Biochemist: A tryptophan on a loop stands out at this site on our target, a DUF3846 domain-containing protein from Micrococcaceae.

The target's sequence is MDTTKYTALIIPDDDAEAVRVERLEYNPEVLEGLVCGVLEDVIRGDWCVYLNAEGHYANHPVNARAARLMQECGVDDVVVPRGTAVFLGRGRNWGSAADVPEHLIRRAEQLFGGSGMAA

The starting minibinder, 65 residues long, is PPPSEEEQQAYQALVLAKTHEFVREGRSEAELEAYVRELLKDNPEAEAFFMERARRYRARFLARQ

The predicted pose of the binder on its target:
């Protein structure tokens, strides 16, 4: 049985790693592998960000690029992303996903360039 | 239908905090499951989602001890 894949925007916390767009299976093991831990999701309208739920306790570095994108594309709040951030669209049911909205991808390209090298 | 953003954020924060607390206190998986079941007894879809999340949190937090 094929598992549905969704387009995700991935912003590593290491500025040396490029921002990238990937097709992902929406399951806990895949996402936990990307954020290197168990998941916390931050909901912003029709999209959300998946983060390492232990980032605060593990003193992970702030993800400045993810923070910038969230500020420019979302509602102001006090959540500060730490570690690698995975952006997806919000699904119609509890625990479901959708493709990340295109406007996030476009804004990330504008802010960080397709290369990610100048970010 | 999906919950409001505020409701989902609140349950996420509560389940994470309670799972960490239960592990610190040495409480069983059955006790954690009972807590989640009672917390979300009126919302079976949310209960199922957060039950899985709580189990994964517990497993991870125990492995780190």
């Amino acid at each position: 049985m094929d598992t549905t894949k969704y387009t995700a925007l991935i912003i590593p916390d290491d500025d040396a790693e490029a921002v990238r767009v990937e097709r992902l299976e929406y399951n806990p093991e895949v996402l936990e592998g990307l954020v290197c831990g168990v998941l916390e999701d931050v909901i912003r309208g029709d999209w959300c960000v998946y983060l390492n739920a232990e980032g605060h306790y593990a003193n992970h570095p702030v993800n400045a690029r993810a923070a910038r994108l969230m500020q420019e594309c979302g509602v102001d709040d006090v959540v500060v992303p730490r570690g690698t951030a995975v952006f997806l669209g919000r699904g119609r049911n509890w625990g479901s996903a959708a493709d990340v909205p295109e406007h996030l991808i476009r804004r990330a390209e504008q802010l960080f360039g397709g290369s990610g090298m100048a970010a | 239908p999906p919950p409001s953003e505020e409701e989902q954020q609140a349950y996420q924060a509560l389940v994470l905090a309670k799972t960490h607390e239960f592990v610190r206190e040495g409480r069983s998986e059955a006790e954690l499951e009972a807590y989640v079941r009672e917390l979300l007894k009126d919302n079976p879809e949310a209960e199922a989602f957060f039950m899985e999340r709580a189990r994964r949190y517990r497993a991870r937090f125990l492995a780190r001890q």

How do they meet?

Structural biologist: The binder's first and third helices lie against a target strand running from Leu39 to Arg44. The target's Trp94 sits toward one side of the patch, and its Val38, Ala53 and Glu54 toward the other. Every structure and binding outcome here comes from computation rather than measurement.

Biochemist: With E5R/F50V, is binding to the target tightened or loosened?

Structural biologist: Greatly loosened, by the look of the prediction. The binder's Glu5 lay against target Ile43 and Arg44 and hydrogen-bonded to the Gly45 backbone, while its Phe50 touched target Trp94. The new design cannot be placed reliably, so I can't separate the charge reversal from the lost ring.

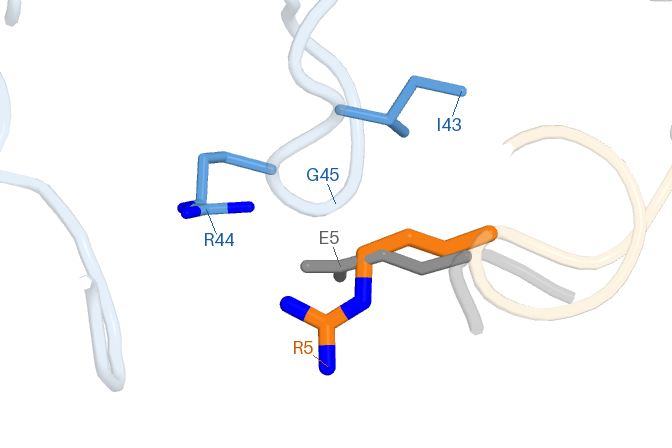
E5R is shown with the old side chain gray, the new one orange, and target Ile43, Arg44 and Gly45 blue. In every panel, a dashed line is a polar contact in that particular model; the description keeps to bonds found in a majority of the models.

Biochemist: Does L16P/R64F make the starting design a better binder?

Structural biologist: No, a far worse one is predicted, with no dependable pose. Binder Leu16 touched target Ala53, and binder Arg64 formed a salt bridge with target Glu54. Proline probably disrupts the first helix, and phenylalanine cannot pair with a charge as arginine does.

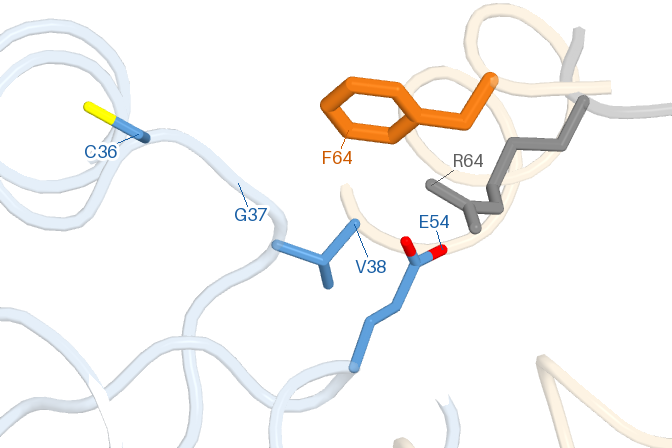
R64F is shown with target Val38 and Glu54.

Biochemist: In your view, is E45D/R60A a gain or a loss for binding?

Structural biologist: Seemingly a wash, as modelled. Binder Asp45 still touches target Trp94. Binder Ala60 stays against target Val38 but gives up arginine's salt bridge to target Glu54, which suggests that bridge is dispensable here.

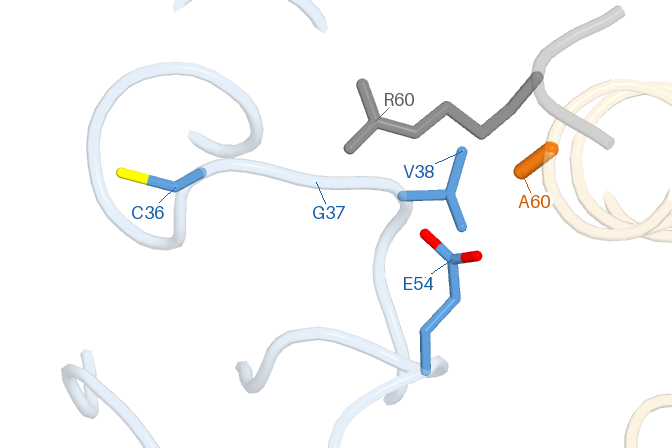
R60A is shown with target Val38 and Glu54.

Biochemist: True or false: E45I/R60H would cost the binder some binding.

Structural biologist: False; it gains predicted binding and becomes the current lead. Binder Ile45 offers target Trp94 a hydrophobic neighbour in place of an acid, plausibly a better match for the ring. Binder His60 remains on target Val38 and trades the salt bridge with target Glu54 for a hydrogen bond. Either swap could contribute.

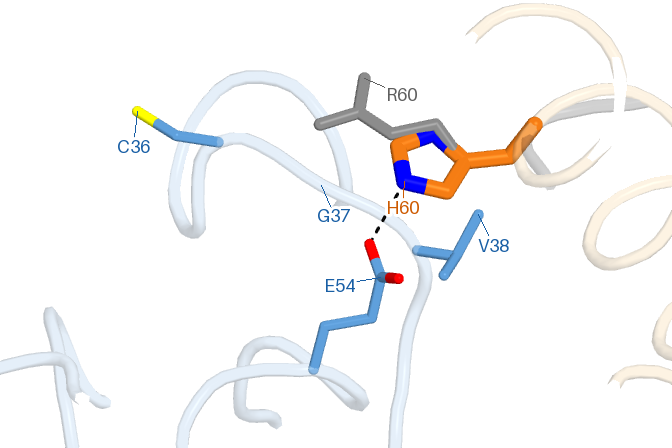
R60H is shown with target Val38 and Glu54.

Biochemist: Quick question: does Q8Y/R53K make the current lead bind better?

Structural biologist: No, it is predicted to bind far worse. Binder Tyr8 keeps glutamine's contacts with target Ile43 and Trp94 and hydrogen-bonds to target Asp41. Binder Lys53 retains the salt bridge to that aspartate but loses arginine's hydrogen bond to the target's Leu39 backbone. Arginine's broad tip may be needed to reach both.

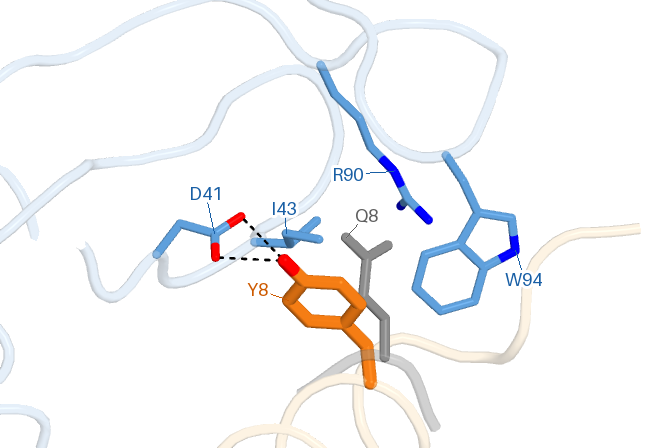
Q8Y is shown with target Asp41, Ile43, Arg90 and Trp94.

Biochemist: With H20R/R53K, is binding tightened or loosened?

Structural biologist: Sharply loosened, in the model. Binder Arg20 reaches the target's Tyr57, where histidine had no steady partner, but binder Lys53 only grazes target Leu39 and Asp41. Lysine is common to this loss and the previous one, so I suspect it.

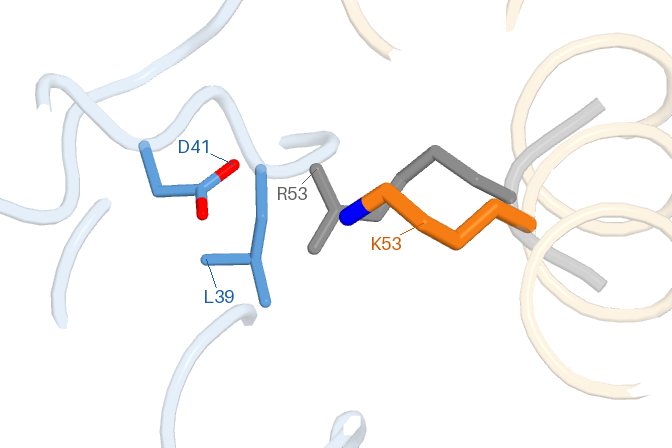
R53K is shown with target Leu39 and Asp41.

Biochemist: Does E52R/F61S make this a better binder?

Structural biologist: No, a much worse one, computationally. Binder Arg52 rests on target Met1 and Pro28, where glutamate hardly reached, while binder Ser61 loses phenylalanine's contact with target Glu54. Losing that ring, or serine's weak preference for helices, might be responsible, but neither swap is isolated.

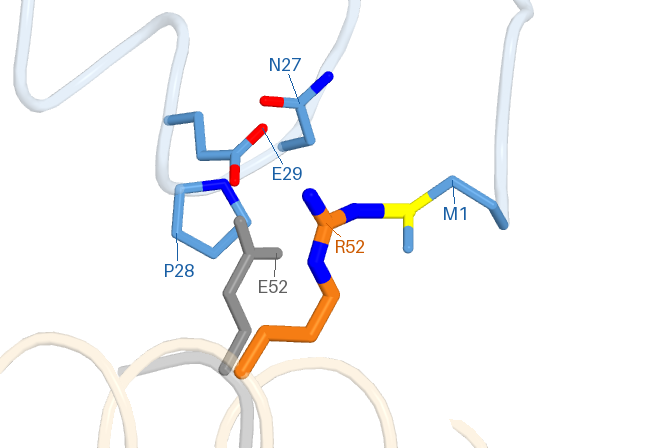
E52R is shown with target Met1 and Pro28, the old binder laid onto the new pose.

Biochemist: Would you call Q12G/F49V a gain or a loss?

Structural biologist: A large predicted loss, with no trustworthy placement on the target. Binder Gln12 lay against target Glu40, and binder Phe49 against target Trp94. Glycine removes a side chain and may loosen the first helix, while valine offers less surface.

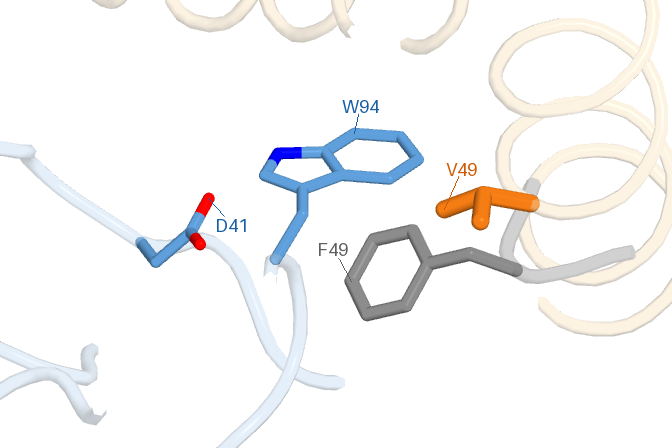
F49V is shown with target Asp41 and Trp94.

Biochemist: True or false: I45E/F49V would cost some binding.

Structural biologist: True, modelled binding is lost. Both new side chains still touch target Trp94, but one is charged and the other smaller, so the ring's surroundings are probably less hydrophobic. The milder loss here hints that glycine contributed to the previous one.

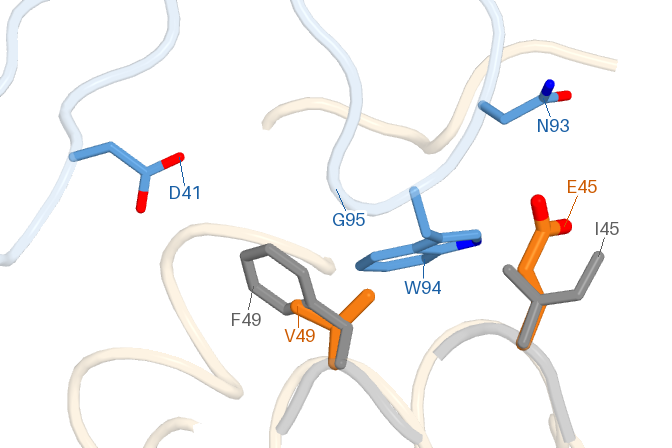
F49V and I45E are shown with target Asp41, Asn93, Trp94 and Gly95.

Biochemist: Does Q8Y/N43H make it bind the target better?

Structural biologist: Yes, predicted binding goes up, and this becomes the current lead. Binder Tyr8 gives up glutamine's hydrogen bond to target Trp94 for one to target Asp41, and lies against both residues and target Ile43. Binder position 43, in a loop, has no steady contact before or after. Tyrosine is thus the likelier contributor, which casts more suspicion on its earlier companion, R53K.

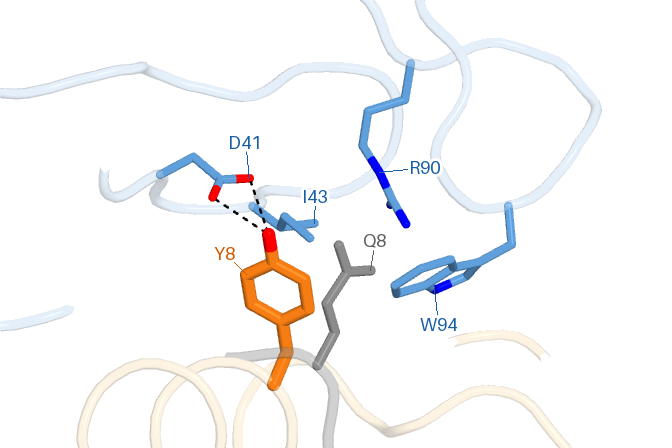
Q8Y is shown with target Asp41, Ile43, Arg90 and Trp94.

Biochemist: With Y8Q/I45E, is binding tightened or loosened?

Structural biologist: Loosened, according to the prediction. Both swaps restore starting residues. Binder Gln8 lacks tyrosine's hold on target Asp41, and although binder Glu45 hydrogen-bonds to target Trp94, that apparently doesn't make up for the more hydrophobic pair.

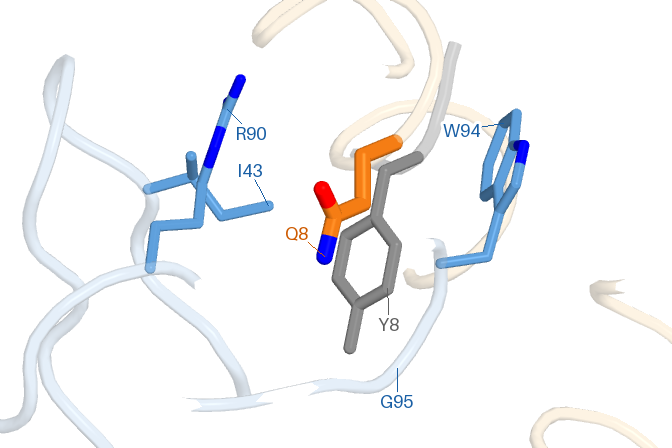
Y8Q is shown with target Ile43, Arg90 and Trp94, the old binder laid onto the new pose.

Biochemist: Does I45A/Y57L make a better binder?

Structural biologist: No, a far worse one is expected. Binder Ala45 scarcely reaches target Trp94. Binder Leu57 still touches target Val38 but loses tyrosine's contact with target Ala53 and its hydrogen bond to the target's Leu39 backbone. Binder Arg53 lets go of that leucine too, so the tyrosine may help position it.

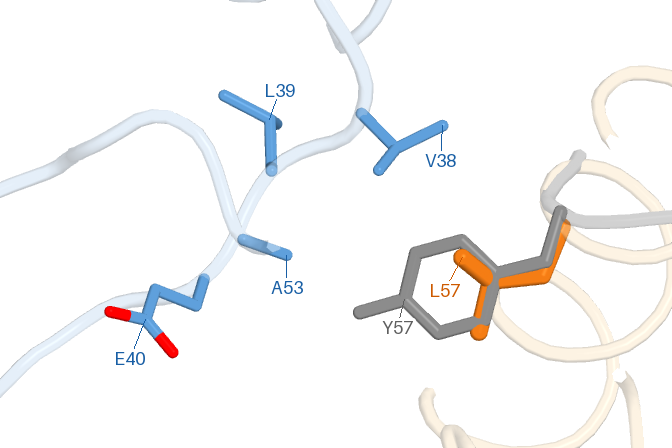
Y57L is shown with target Val38, Leu39 and Ala53.

Biochemist: Is Y8A/F61Y a gain or a loss, in your view?

Structural biologist: Seemingly neither, by the computation. Binder Ala8 only brushes target Ile43 and Trp94, and either ring at binder position 61 hardly meets target Glu54. Binder Gln9 regains a hydrogen bond to the target's Ile43 backbone, which may offset the loss of binder Tyr8.

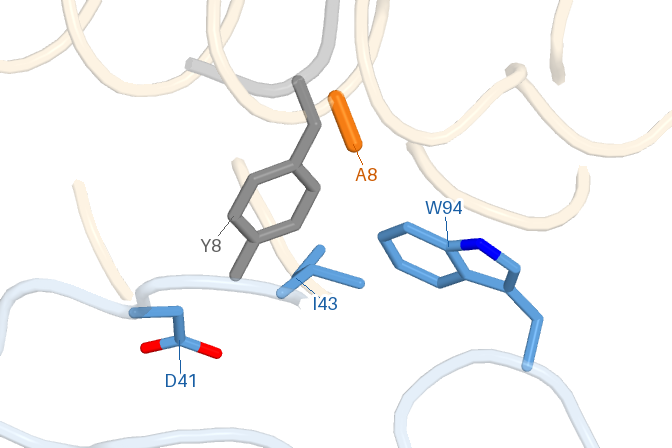
Y8A is shown with target Asp41, Ile43 and Trp94.

Biochemist: True or false: R53K/H60A would cost some binding.

Structural biologist: True, and the predicted loss is large. Binder Lys53 keeps the salt bridge to target Asp41 but leaves target Leu39, and binder Ala60 loses the hydrogen bond to target Glu54. Alanine was tolerated there in an earlier design, so lysine is again the stronger suspect.

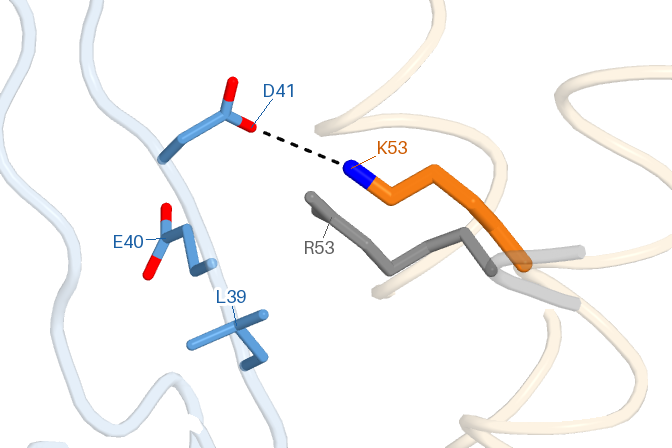
R53K is shown with target Leu39, Glu40 and Asp41.

Biochemist: Quick question: does L16I/A46W improve binding?

Structural biologist: No, it binds far worse in the model. Binder position 16 shifts from target Ala53 to target Glu40 and Tyr57. Binder Trp46 touches target Trp94, as alanine did, but the binder's Pro2 and Pro3 lose that ring. The added bulk may crowd them out, and isoleucine's branching may suit the helix less.

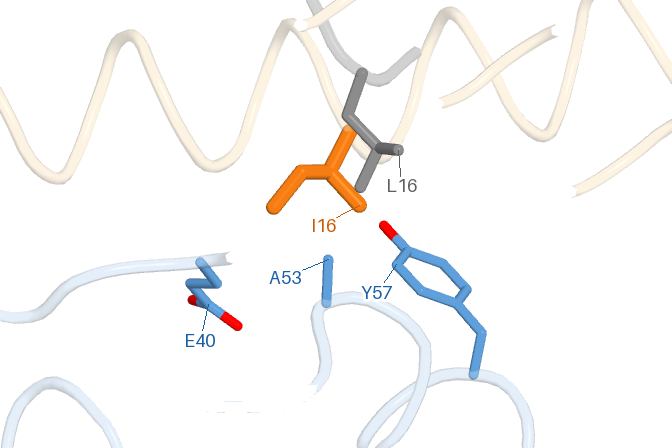
L16I is shown with target Glu40, Ala53 and Tyr57.

Biochemist: With E5P/L16H, is binding tightened or loosened?

Structural biologist: Loosened, by the look of the model. Binder Pro5 stays on target Ile43 but cannot make glutamate's hydrogen bond to the target's Gly45 backbone. Binder His16 exchanges contact with target Ala53 for a hydrogen bond to target Glu54. Either lost contact could matter.

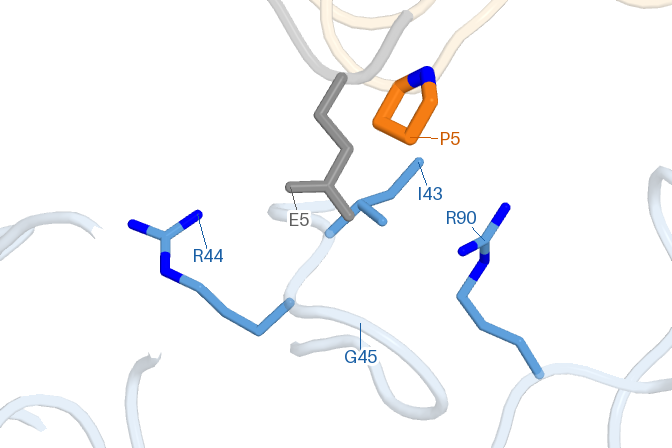
E5P is shown with target Ile43, Arg44 and Gly45.

Biochemist: Does Y8N/L16R make this a better binder?

Structural biologist: No, it's predicted to be about the same. Binder Asn8 keeps target Ile43 but loses target Asp41 and Trp94, perhaps offset again by binder Gln9 bonding to the target's backbone. Binder Arg16 still rests on target Ala53, probably using its long hydrocarbon stem as leucine's substitute.

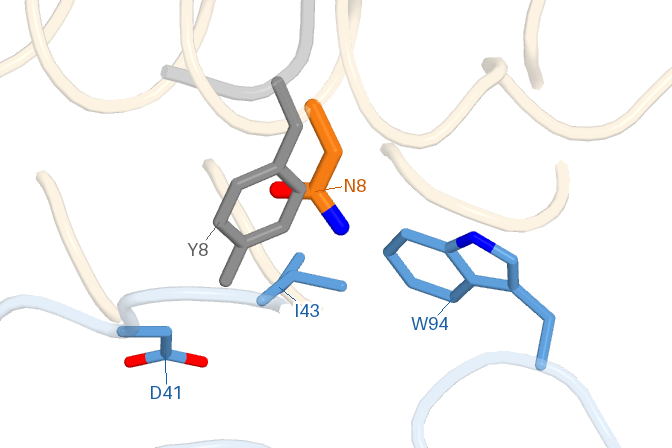
Y8N is shown with target Asp41, Ile43 and Trp94.

Biochemist: Would you call L16K/F49V a gain or a loss?

Structural biologist: A wash, as predicted. Binder Lys16 stays on target Ala53, hydrogen-bonds to its backbone and forms a salt bridge with target Glu40. Binder Val49 still touches target Trp94. The swaps may each be neutral, or the new polar contacts may balance the lost ring.

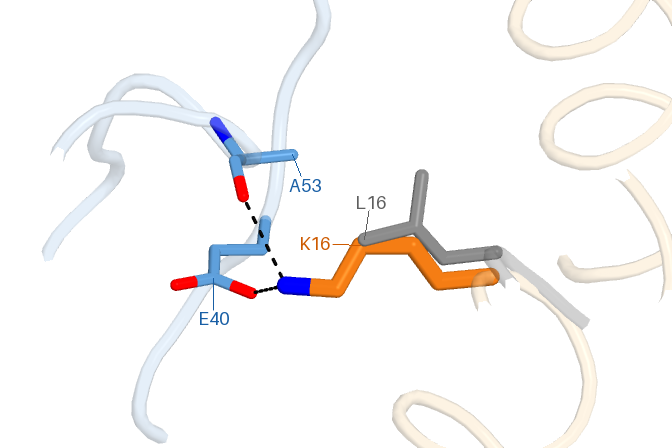
L16K is shown with target Glu40 and Ala53.

Biochemist: True or false: Q9H/H20R would cost some binding.

Structural biologist: False; predicted binding improves, making this the current lead. Where binder Gln9 only skimmed target Val42, histidine lies against target Val42 and Ile43 and hydrogen-bonds to the latter's backbone. Binder Arg20 forms a salt bridge with target Glu54 from a position that had no steady contact. Both look useful, though their shares are unknown.

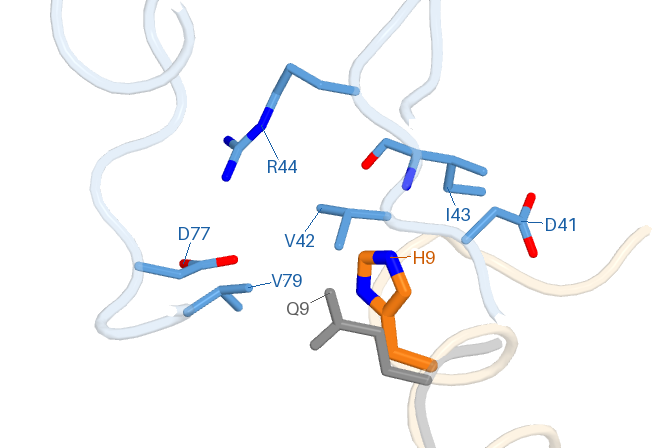
Q9H is shown with target Val42 and Ile43.

Biochemist: Which design comes out best overall?

Structural biologist: That one, which carries Q8Y/Q9H/H20R/N43H/E45I/R60H. It is predicted to bind far better than the start, with a confidently modelled interface.

Its sequence is PPPSEEEYHAYQALVLAKTREFVREGRSEAELEAYVRELLKDHPIAEAFFMERARRYRAHFLARQ

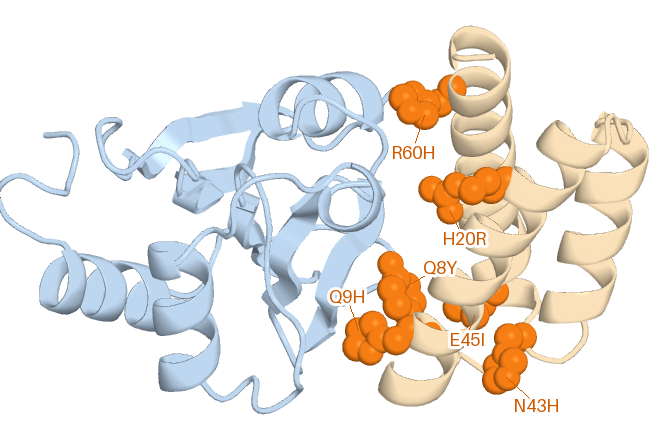
The final complex is shown with the target pale blue, the binder pale orange, and side chains that differ from the start as orange spheres.

Biochemist: So what does this target want from a binder?

Structural biologist: The swaps came in pairs, so individual roles are inferences. Around target Trp94, the predictions favor a hydrophobic rim made of the binder's Pro2, Pro3, Ile45, a small Ala46 and Phe49. Binder Tyr8 links that rim to target Asp41 and Ile43, though smaller residues can be tolerated there.

Along the target's strand, they favor side chains that hydrogen-bond to its backbone, as the binder's Glu5, His9, Gln12 and Tyr57 do on or just beyond it. Binder position 53, facing target Leu39 and Asp41, appears to need arginine specifically, since every design with lysine there is predicted to be far worse.

At the other side, binder position 16 accepts leucine, arginine or lysine, all of which reach target Ala53. The binder's Arg20 and His60 give target Glu54 polar partners, although position 60 seems less demanding. The predictions argue against proline or glycine in the first helix, bulk at binder position 46, and stripping the rings from binder positions 50, 57 or 61.